Nanobody variants against a cyanobacterial plasmid stabilization protein

The nanobody covers a patch near the N-terminus of a plasmid stabilization system protein from Cyanophyceae. An extended stretch of chain offers exposed backbone there, beside a helical surface whose hydrophobic side chains are flanked by glutamates.

Target sequence: MTVQFREKALMAYETMPSSQKNRVSKVIKQLDVDKSQSLKSDKLEDTDTWVVRVDPTVRLLFKKTDQGFLIIDIIDRKKEDYS

Starting nanobody: QVQLVESGGGLVQPGGSLRLSCAASGFPIGKYYMTWVRQAPGKGPEWIAVIFQFYSANRTDSTKGRFTISRDNAKNTLYLQMTSLKPEDTALYYCAKQKRLRAPLDYRGPGTQVTVSS

Backbone model:
């Protein structure tokens, strides 16, 4: 199975701090190896989009494809809640 | 010692398909960012797709859903599957080796010409 990134998600992944990038990488690798059930992922209602928690602030959004997974976005709730 | 040799280009009609290959020698492709880039006359280079470790990405919206990067580490070969080809896909296509996604190209091949014309 393959893991693909949309450009937006790739750029987010490439620019995050090393420690956070490592946590994201472990989650993505577990999606690729595991059936994603051990990661406690949630399907967004009425969509084909799944969300998994990477750490307290970071969420990984993805779709399941015929060939594996498509990473749609990586959201850092701390940056989005900046105030 | 490091060598990248592209093949599989040619003349194809709109709507057609091609599979480009990039045979690498002198290094294991699985340890590096491997990228397809294209350059059309009068345009700057376009980063088409990249593959590294466990993941890949399409880098250009105009080829999204039509072009797929892959590799075979045992054959040390990179691929670009191209479908639904359009005249605007006409370009020199080359593969490149990078240590990091945003770093300059470490090494590139001479390229293979793709021409899409009726």
């Amino acid at each position: 199975m393959t893991v693909q990134f949309r450009e937006k998600a790739l750029m987010a992944y490439e620019t995050m701090p090393s420690s956070q990038k490592n946590r994201v990488s472990k989650v993505i690798k577990q999606l690729d190896v595991d059936k994603s059930q051990s990661l406690k992922s949630d399907k967004l209602e009425d969509t084909d989009t799944w969300v998994v928690r990477v750490d307290p602030t970071v969420r990984l959004l993805f779709k399941k494809t015929d060939q594996g997974f498509l990473i749609i976005d990586i959201i850092d709730r701390k940056k989005e809640d900046y105030s | 010692q490091v060598q990248l040799v592209e093949s599989g280009g040619g003349l194809v009609q709109p709507g057609g398909s091609l599979r480009l290959s990039c045979a690498a020698s002198g290094f294991p492709i699985g340890k590096y960012y491997m990228t397809w880039v294209r350059q059309a006359p009068g345009k700057g280079p376009e980063w088409i797709a990249v593959i590294f470790q466990f993941y890949s990405a399409n880098r250009t919206d105009s080829t999204k859903g039509r072009f797929t990067i892959s590799r075979d580490n045992a054959k040390n070969t990179l691929y670009l599957q191209m479908t639904s080809l359009k005249p605007e896909d006409t370009a020199l296509y080359y593969c490149a080796k990078q240590k990091r996604l945003r770093a300059p190209l470490d090494y590139r091949g001479p390229g293979t010409q793709v021409t899409v014309s009726s």

All structures and binding effects here are predictions, and experiments might show otherwise. Residues are numbered sequentially along each chain, without an antibody scheme.

At the start, the binder's CDR2 lies along target Val3 and Phe5, while CDR1 and CDR3 meet the helix carrying Leu10, Met11 and Glu14. Each trial alters the best design so far, the incumbent, and is compared with it.

Trial 1, S56V, ranks far worse. Binder Ser56 forms backbone hydrogen bonds with target Val3 and Phe5, and with valine the nanobody has no reliable placement. Valine has the same backbone groups, so these contacts don't explain the result.

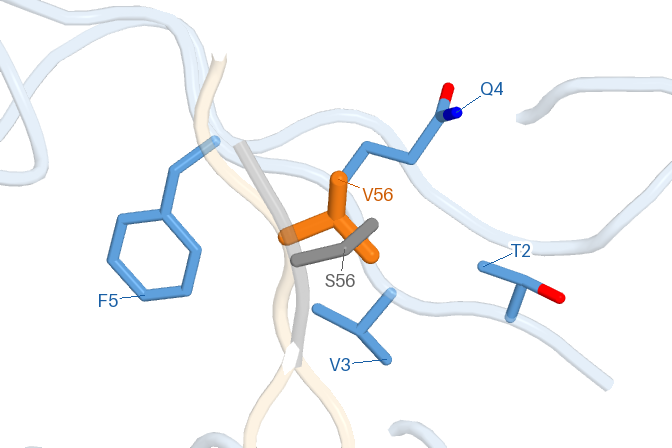
S56V beside target Thr2, Val3, Gln4 and Phe5, with the old side chain gray, the new one orange and target residues blue. Each close-up shows one of several predicted models, with close polar atoms joined by dashes; the description keeps to bonds found in a majority of the models.

Trial 2, R59K, is a large predicted loss. Binder Arg59 forms a salt bridge with target Glu7 and rests against Leu10. Lysine keeps the charge, yet the complex becomes uncertain, which suggests that arginine's reach and broad guanidinium group matter.

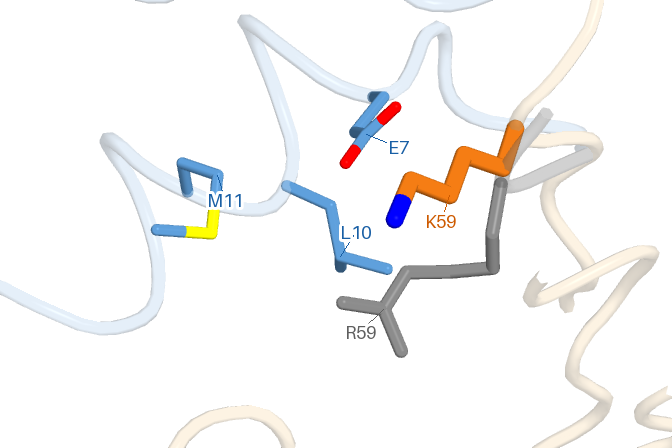
R59K with target Glu7, Leu10 and Met11.

Y33F, in trial 3, is predicted to diminish binding sharply. Binder Tyr33 hydrogen-bonds to target Glu14. Phenylalanine lacks only the hydroxyl and gives no dependable pose, so that group probably helps locate CDR1.

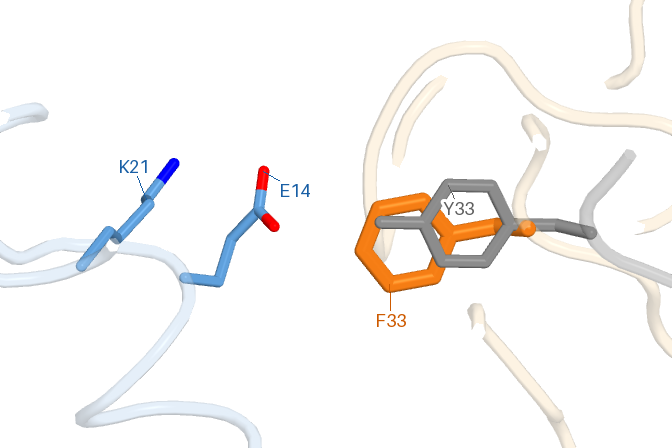
Y33F with target Glu14 and Lys21.

With A57Y in trial 4, the design is much less likely to bind, by the model. Binder Ala57 sits against target Phe5. The variant finds no convincing fit, perhaps because a ring needs more room than this spot allows.

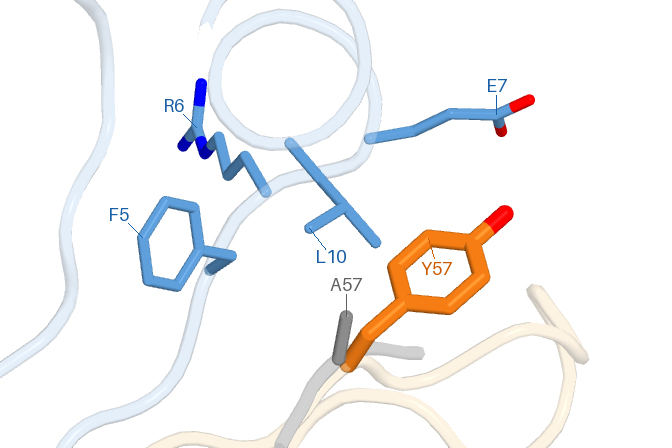
A57Y with target Phe5, Arg6, Glu7 and Leu10.

Trial 5, Y55E, brings a large predicted loss. Binder Tyr55 nestles among target Val3, Phe5, Leu10 and Tyr13 and hydrogen-bonds to Glu14. Glutamate would put a negative charge in a hydrophobic patch beside another acid, a plausible reason why no clear binding mode emerges.

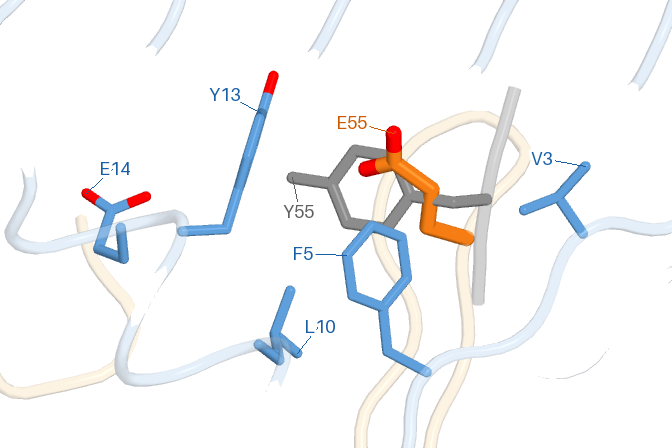
Y55E with target Val3, Phe5, Leu10, Tyr13 and Glu14.

F54D ranks far worse in trial 6. Binder Phe54 lies against target Ser25, Ile28 and Lys29, while the aspartate variant cannot be placed with confidence. Taking a short, charged side chain out of water next to Ile28 may be too costly.

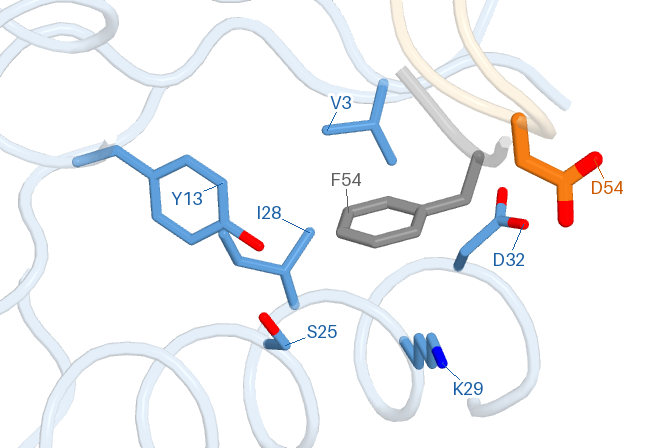
F54D laid onto the earlier design's pose, with target Ser25, Ile28, Lys29 and Asp32.

Trial 7, F54Q, is predicted to boost binding and becomes the incumbent. The phenylalanine contacts go, the nanobody shifts, and its Gln54 makes a backbone hydrogen bond with target Val3. Binder Tyr55 switches its hydrogen bond from target Glu14 to Ser25, and target Thr2 gains a contact with binder Ile51 and a hydrogen bond with binder Ser56. A neutral, flexible side chain seems to let CDR2 pair more fully with the target's N-terminal stretch.

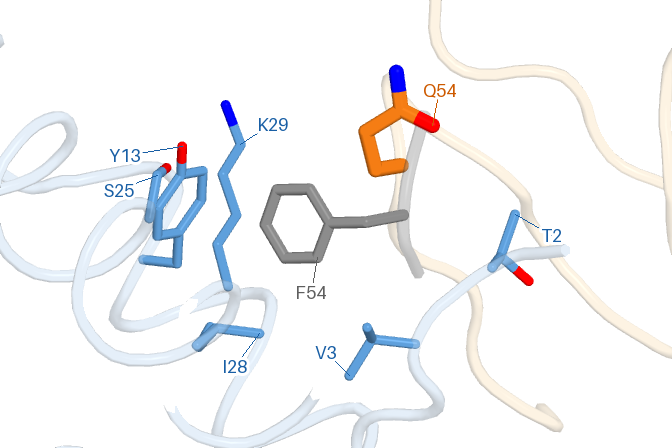
F54Q with target Thr2, Val3, Ser25, Ile28 and Lys29.

Adding V50I in trial 8 gives a design predicted to bind much more weakly. Binder Val50 only grazes target Leu10, yet one extra carbon leaves the docking uncertain. So slight a contact offers little explanation, though crowding within the nanobody is possible.

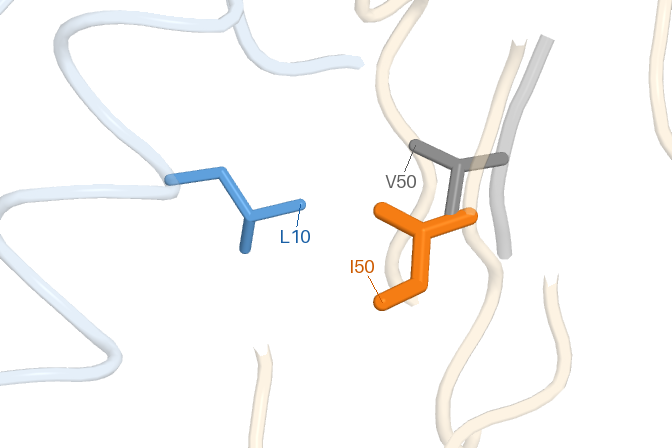
V50I with target Leu10.

Trial 9, Y55L, ranks far worse. Binder Tyr55 now touches target Phe5, Leu10, Tyr13 and Ile28 and hydrogen-bonds to Ser25. Leucine yields no trustworthy complex, so hydrophobicity without the ring and hydroxyl appears insufficient.

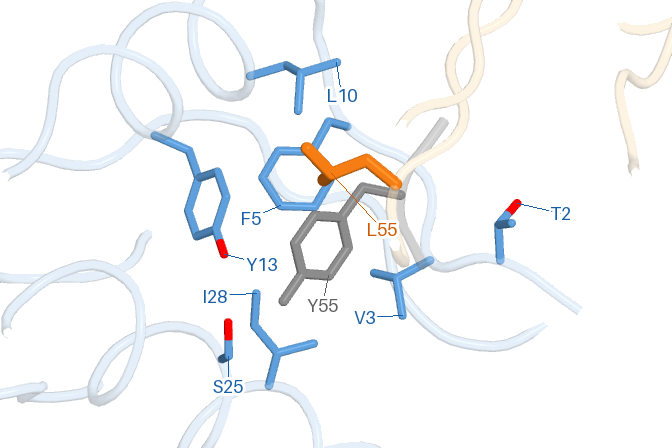
Y55L laid onto the earlier design's pose, with target Phe5, Leu10, Tyr13, Ser25 and Ile28.

Trial 10 makes S56V on the F54Q background, for a predicted gain that is carried forward. Binder Val56 keeps the backbone bonds to target Val3 and Phe5, and trades serine's hydrogen bond to Thr2 for packing against Thr2 and Gln4. Binder Ile51 loses its contact with Thr2. The same change ranks far worse in trial 1, so valine, which generally suits extended backbone, probably depends here on the shifted pose that accompanies Gln54.

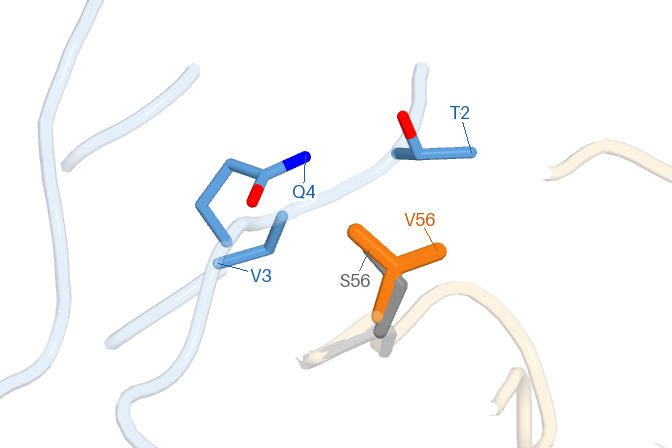
S56V with target Thr2, Val3 and Gln4.

A57W, in trial 11, is predicted to diminish binding greatly. In the incumbent, binder Ala57 just brushes target Phe5, Glu7 and Leu10. Tryptophan, like tyrosine earlier, leaves the pose unresolved, suggesting that these light contacts do not mean spare room.

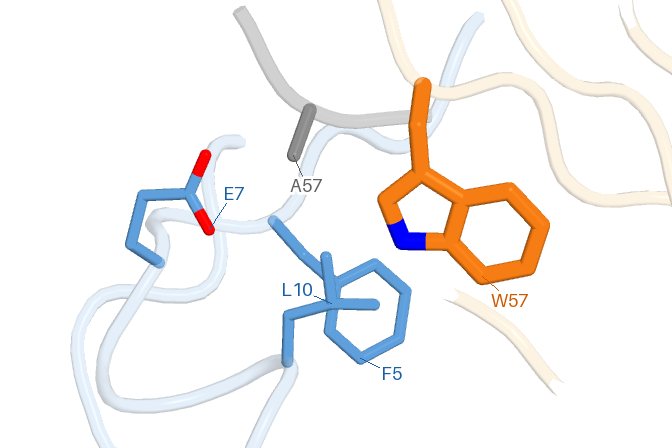
A57W with target Phe5, Glu7 and Leu10.

Trial 12, Q54P, makes binding far less likely, by the model. Binder Gln54 pairs through its backbone with target Val3. Proline has no amide hydrogen and restricts the chain's shape, and either could explain why no credible arrangement is found.

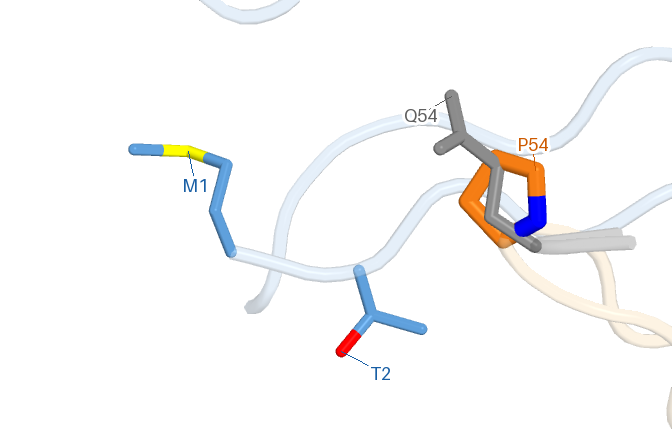
Q54P with target Met1 and Thr2.

In trial 13, Y33I is a large predicted loss. Binder Tyr33 leans on target Glu14 in the incumbent. The isoleucine variant has no well-defined placement, presumably because a shorter, nonpolar side chain is a poor partner for that acid.

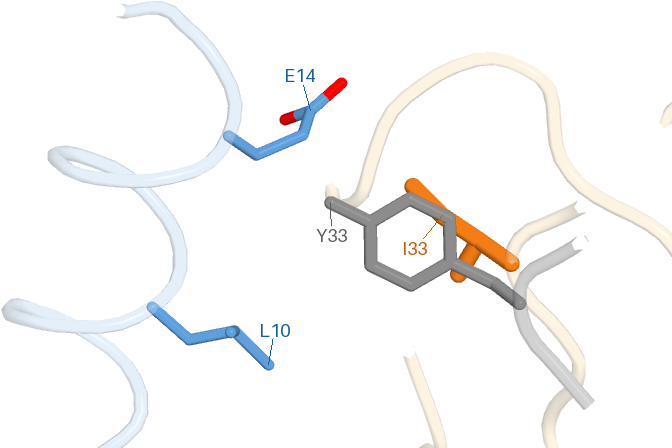
Y33I with target Leu10 and Glu14.

Trial 14, R102Y, ranks far worse. Binder Arg102 forms a salt bridge with target Glu7 and lies along Met11. Tyrosine could offer packing but no positive charge, which may be why the modelled complex becomes unreliable.

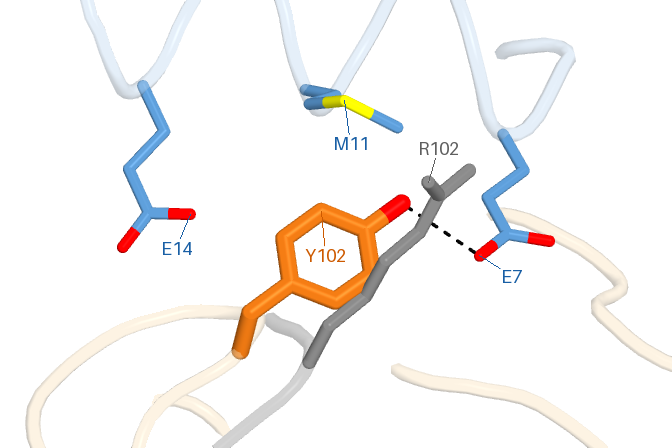
R102Y with target Glu7, Met11 and Glu14.

The L101W variant of trial 15 is predicted to bind far more weakly. Binder Leu101 fits against target Leu10 and Met11 while its backbone hydrogen-bonds to Glu14. No firm pose emerges with tryptophan, whose bulk may push CDR3 off the helix.

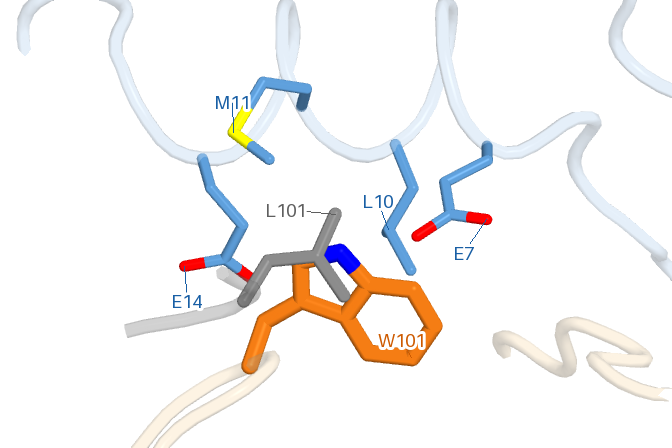
L101W with target Glu7, Leu10, Met11 and Glu14.

Trial 16, I29F, ranks better and joins the incumbent. Neither isoleucine nor phenylalanine at this CDR1 position makes lasting contact with the target, although binder Leu101 gains a contact with target Glu7. The effect may be indirect, through loop packing, but the contacts don't establish a cause.

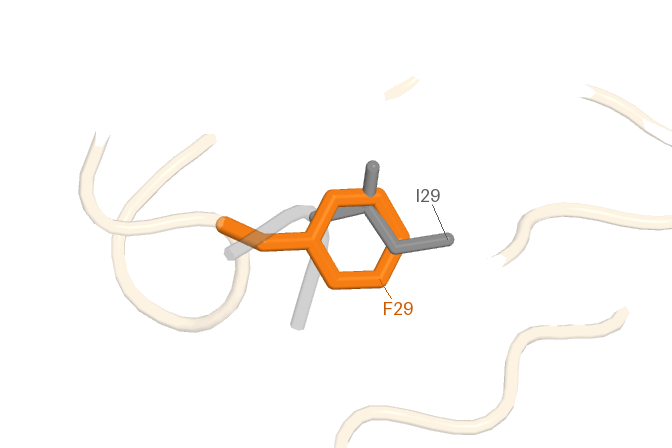
I29F, with no target residue close enough to be drawn.

Y55V, in trial 17, produces a large predicted loss. Binder Tyr55 spans target Val3, Phe5, Leu10, Tyr13 and Ile28 and hydrogen-bonds to Ser25, whereas valine reaches only Phe5 and Leu10. Binder Tyr33 also loses its hydrogen bond to target Glu14. Valine seems too short to fill the site.

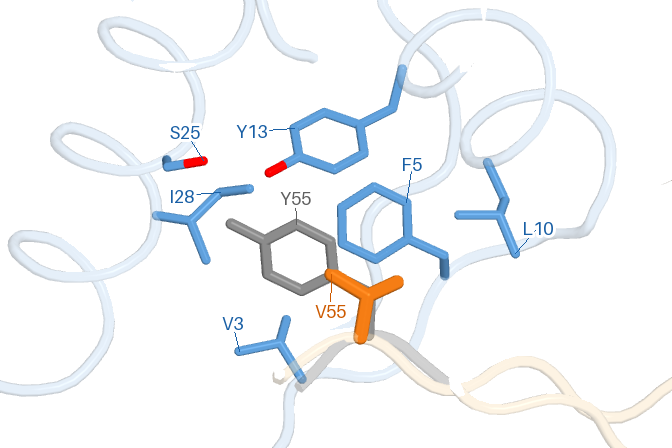
Y55V with target Val3, Phe5, Leu10, Tyr13, Ser25 and Ile28.

The best design of the series is I29F/F54Q/S56V. It ranks far better than the start, and its interface is predicted with moderate confidence.

Final nanobody: QVQLVESGGGLVQPGGSLRLSCAASGFPFGKYYMTWVRQAPGKGPEWIAVIFQQYVANRTDSTKGRFTISRDNAKNTLYLQMTSLKPEDTALYYCAKQKRLRAPLDYRGPGTQVTVSS

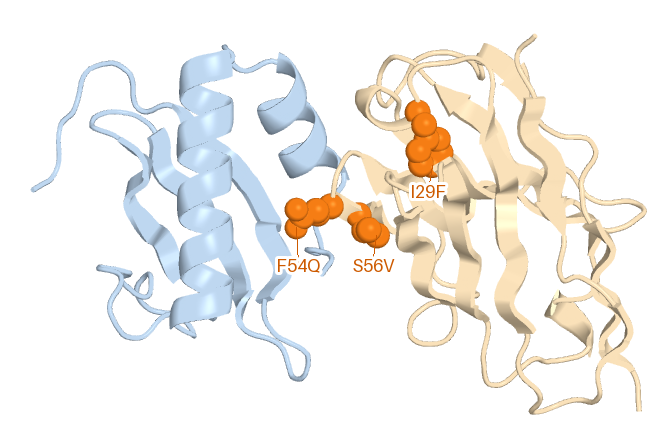
The whole final complex, target pale blue and binder pale orange, with the side chains changed by I29F/F54Q/S56V as orange spheres.

Against this target, the predictions favor a CDR2 that pairs its backbone with target Val3 and Phe5 and sets Tyr55 into the adjoining hydrophobic patch, within hydrogen-bonding reach of target Ser25. Glutamine is preferred at binder position 54 and, with it in place, valine at 56. Along the helix, they favor binder Arg59 and Arg102 for target Glu7, the hydroxyl of binder Tyr33 for target Glu14, and binder Leu101 over target Leu10 and Met11. Binder Phe29 appears to help from outside the interface.

In the binder, the predictions argue against aspartate or proline at 54, acidic or smaller aliphatic residues at 55, and extra bulk at 50, 57 or 101. They also disfavor giving up the hydroxyl at 33 or either arginine, even for a change as conservative as lysine at 59.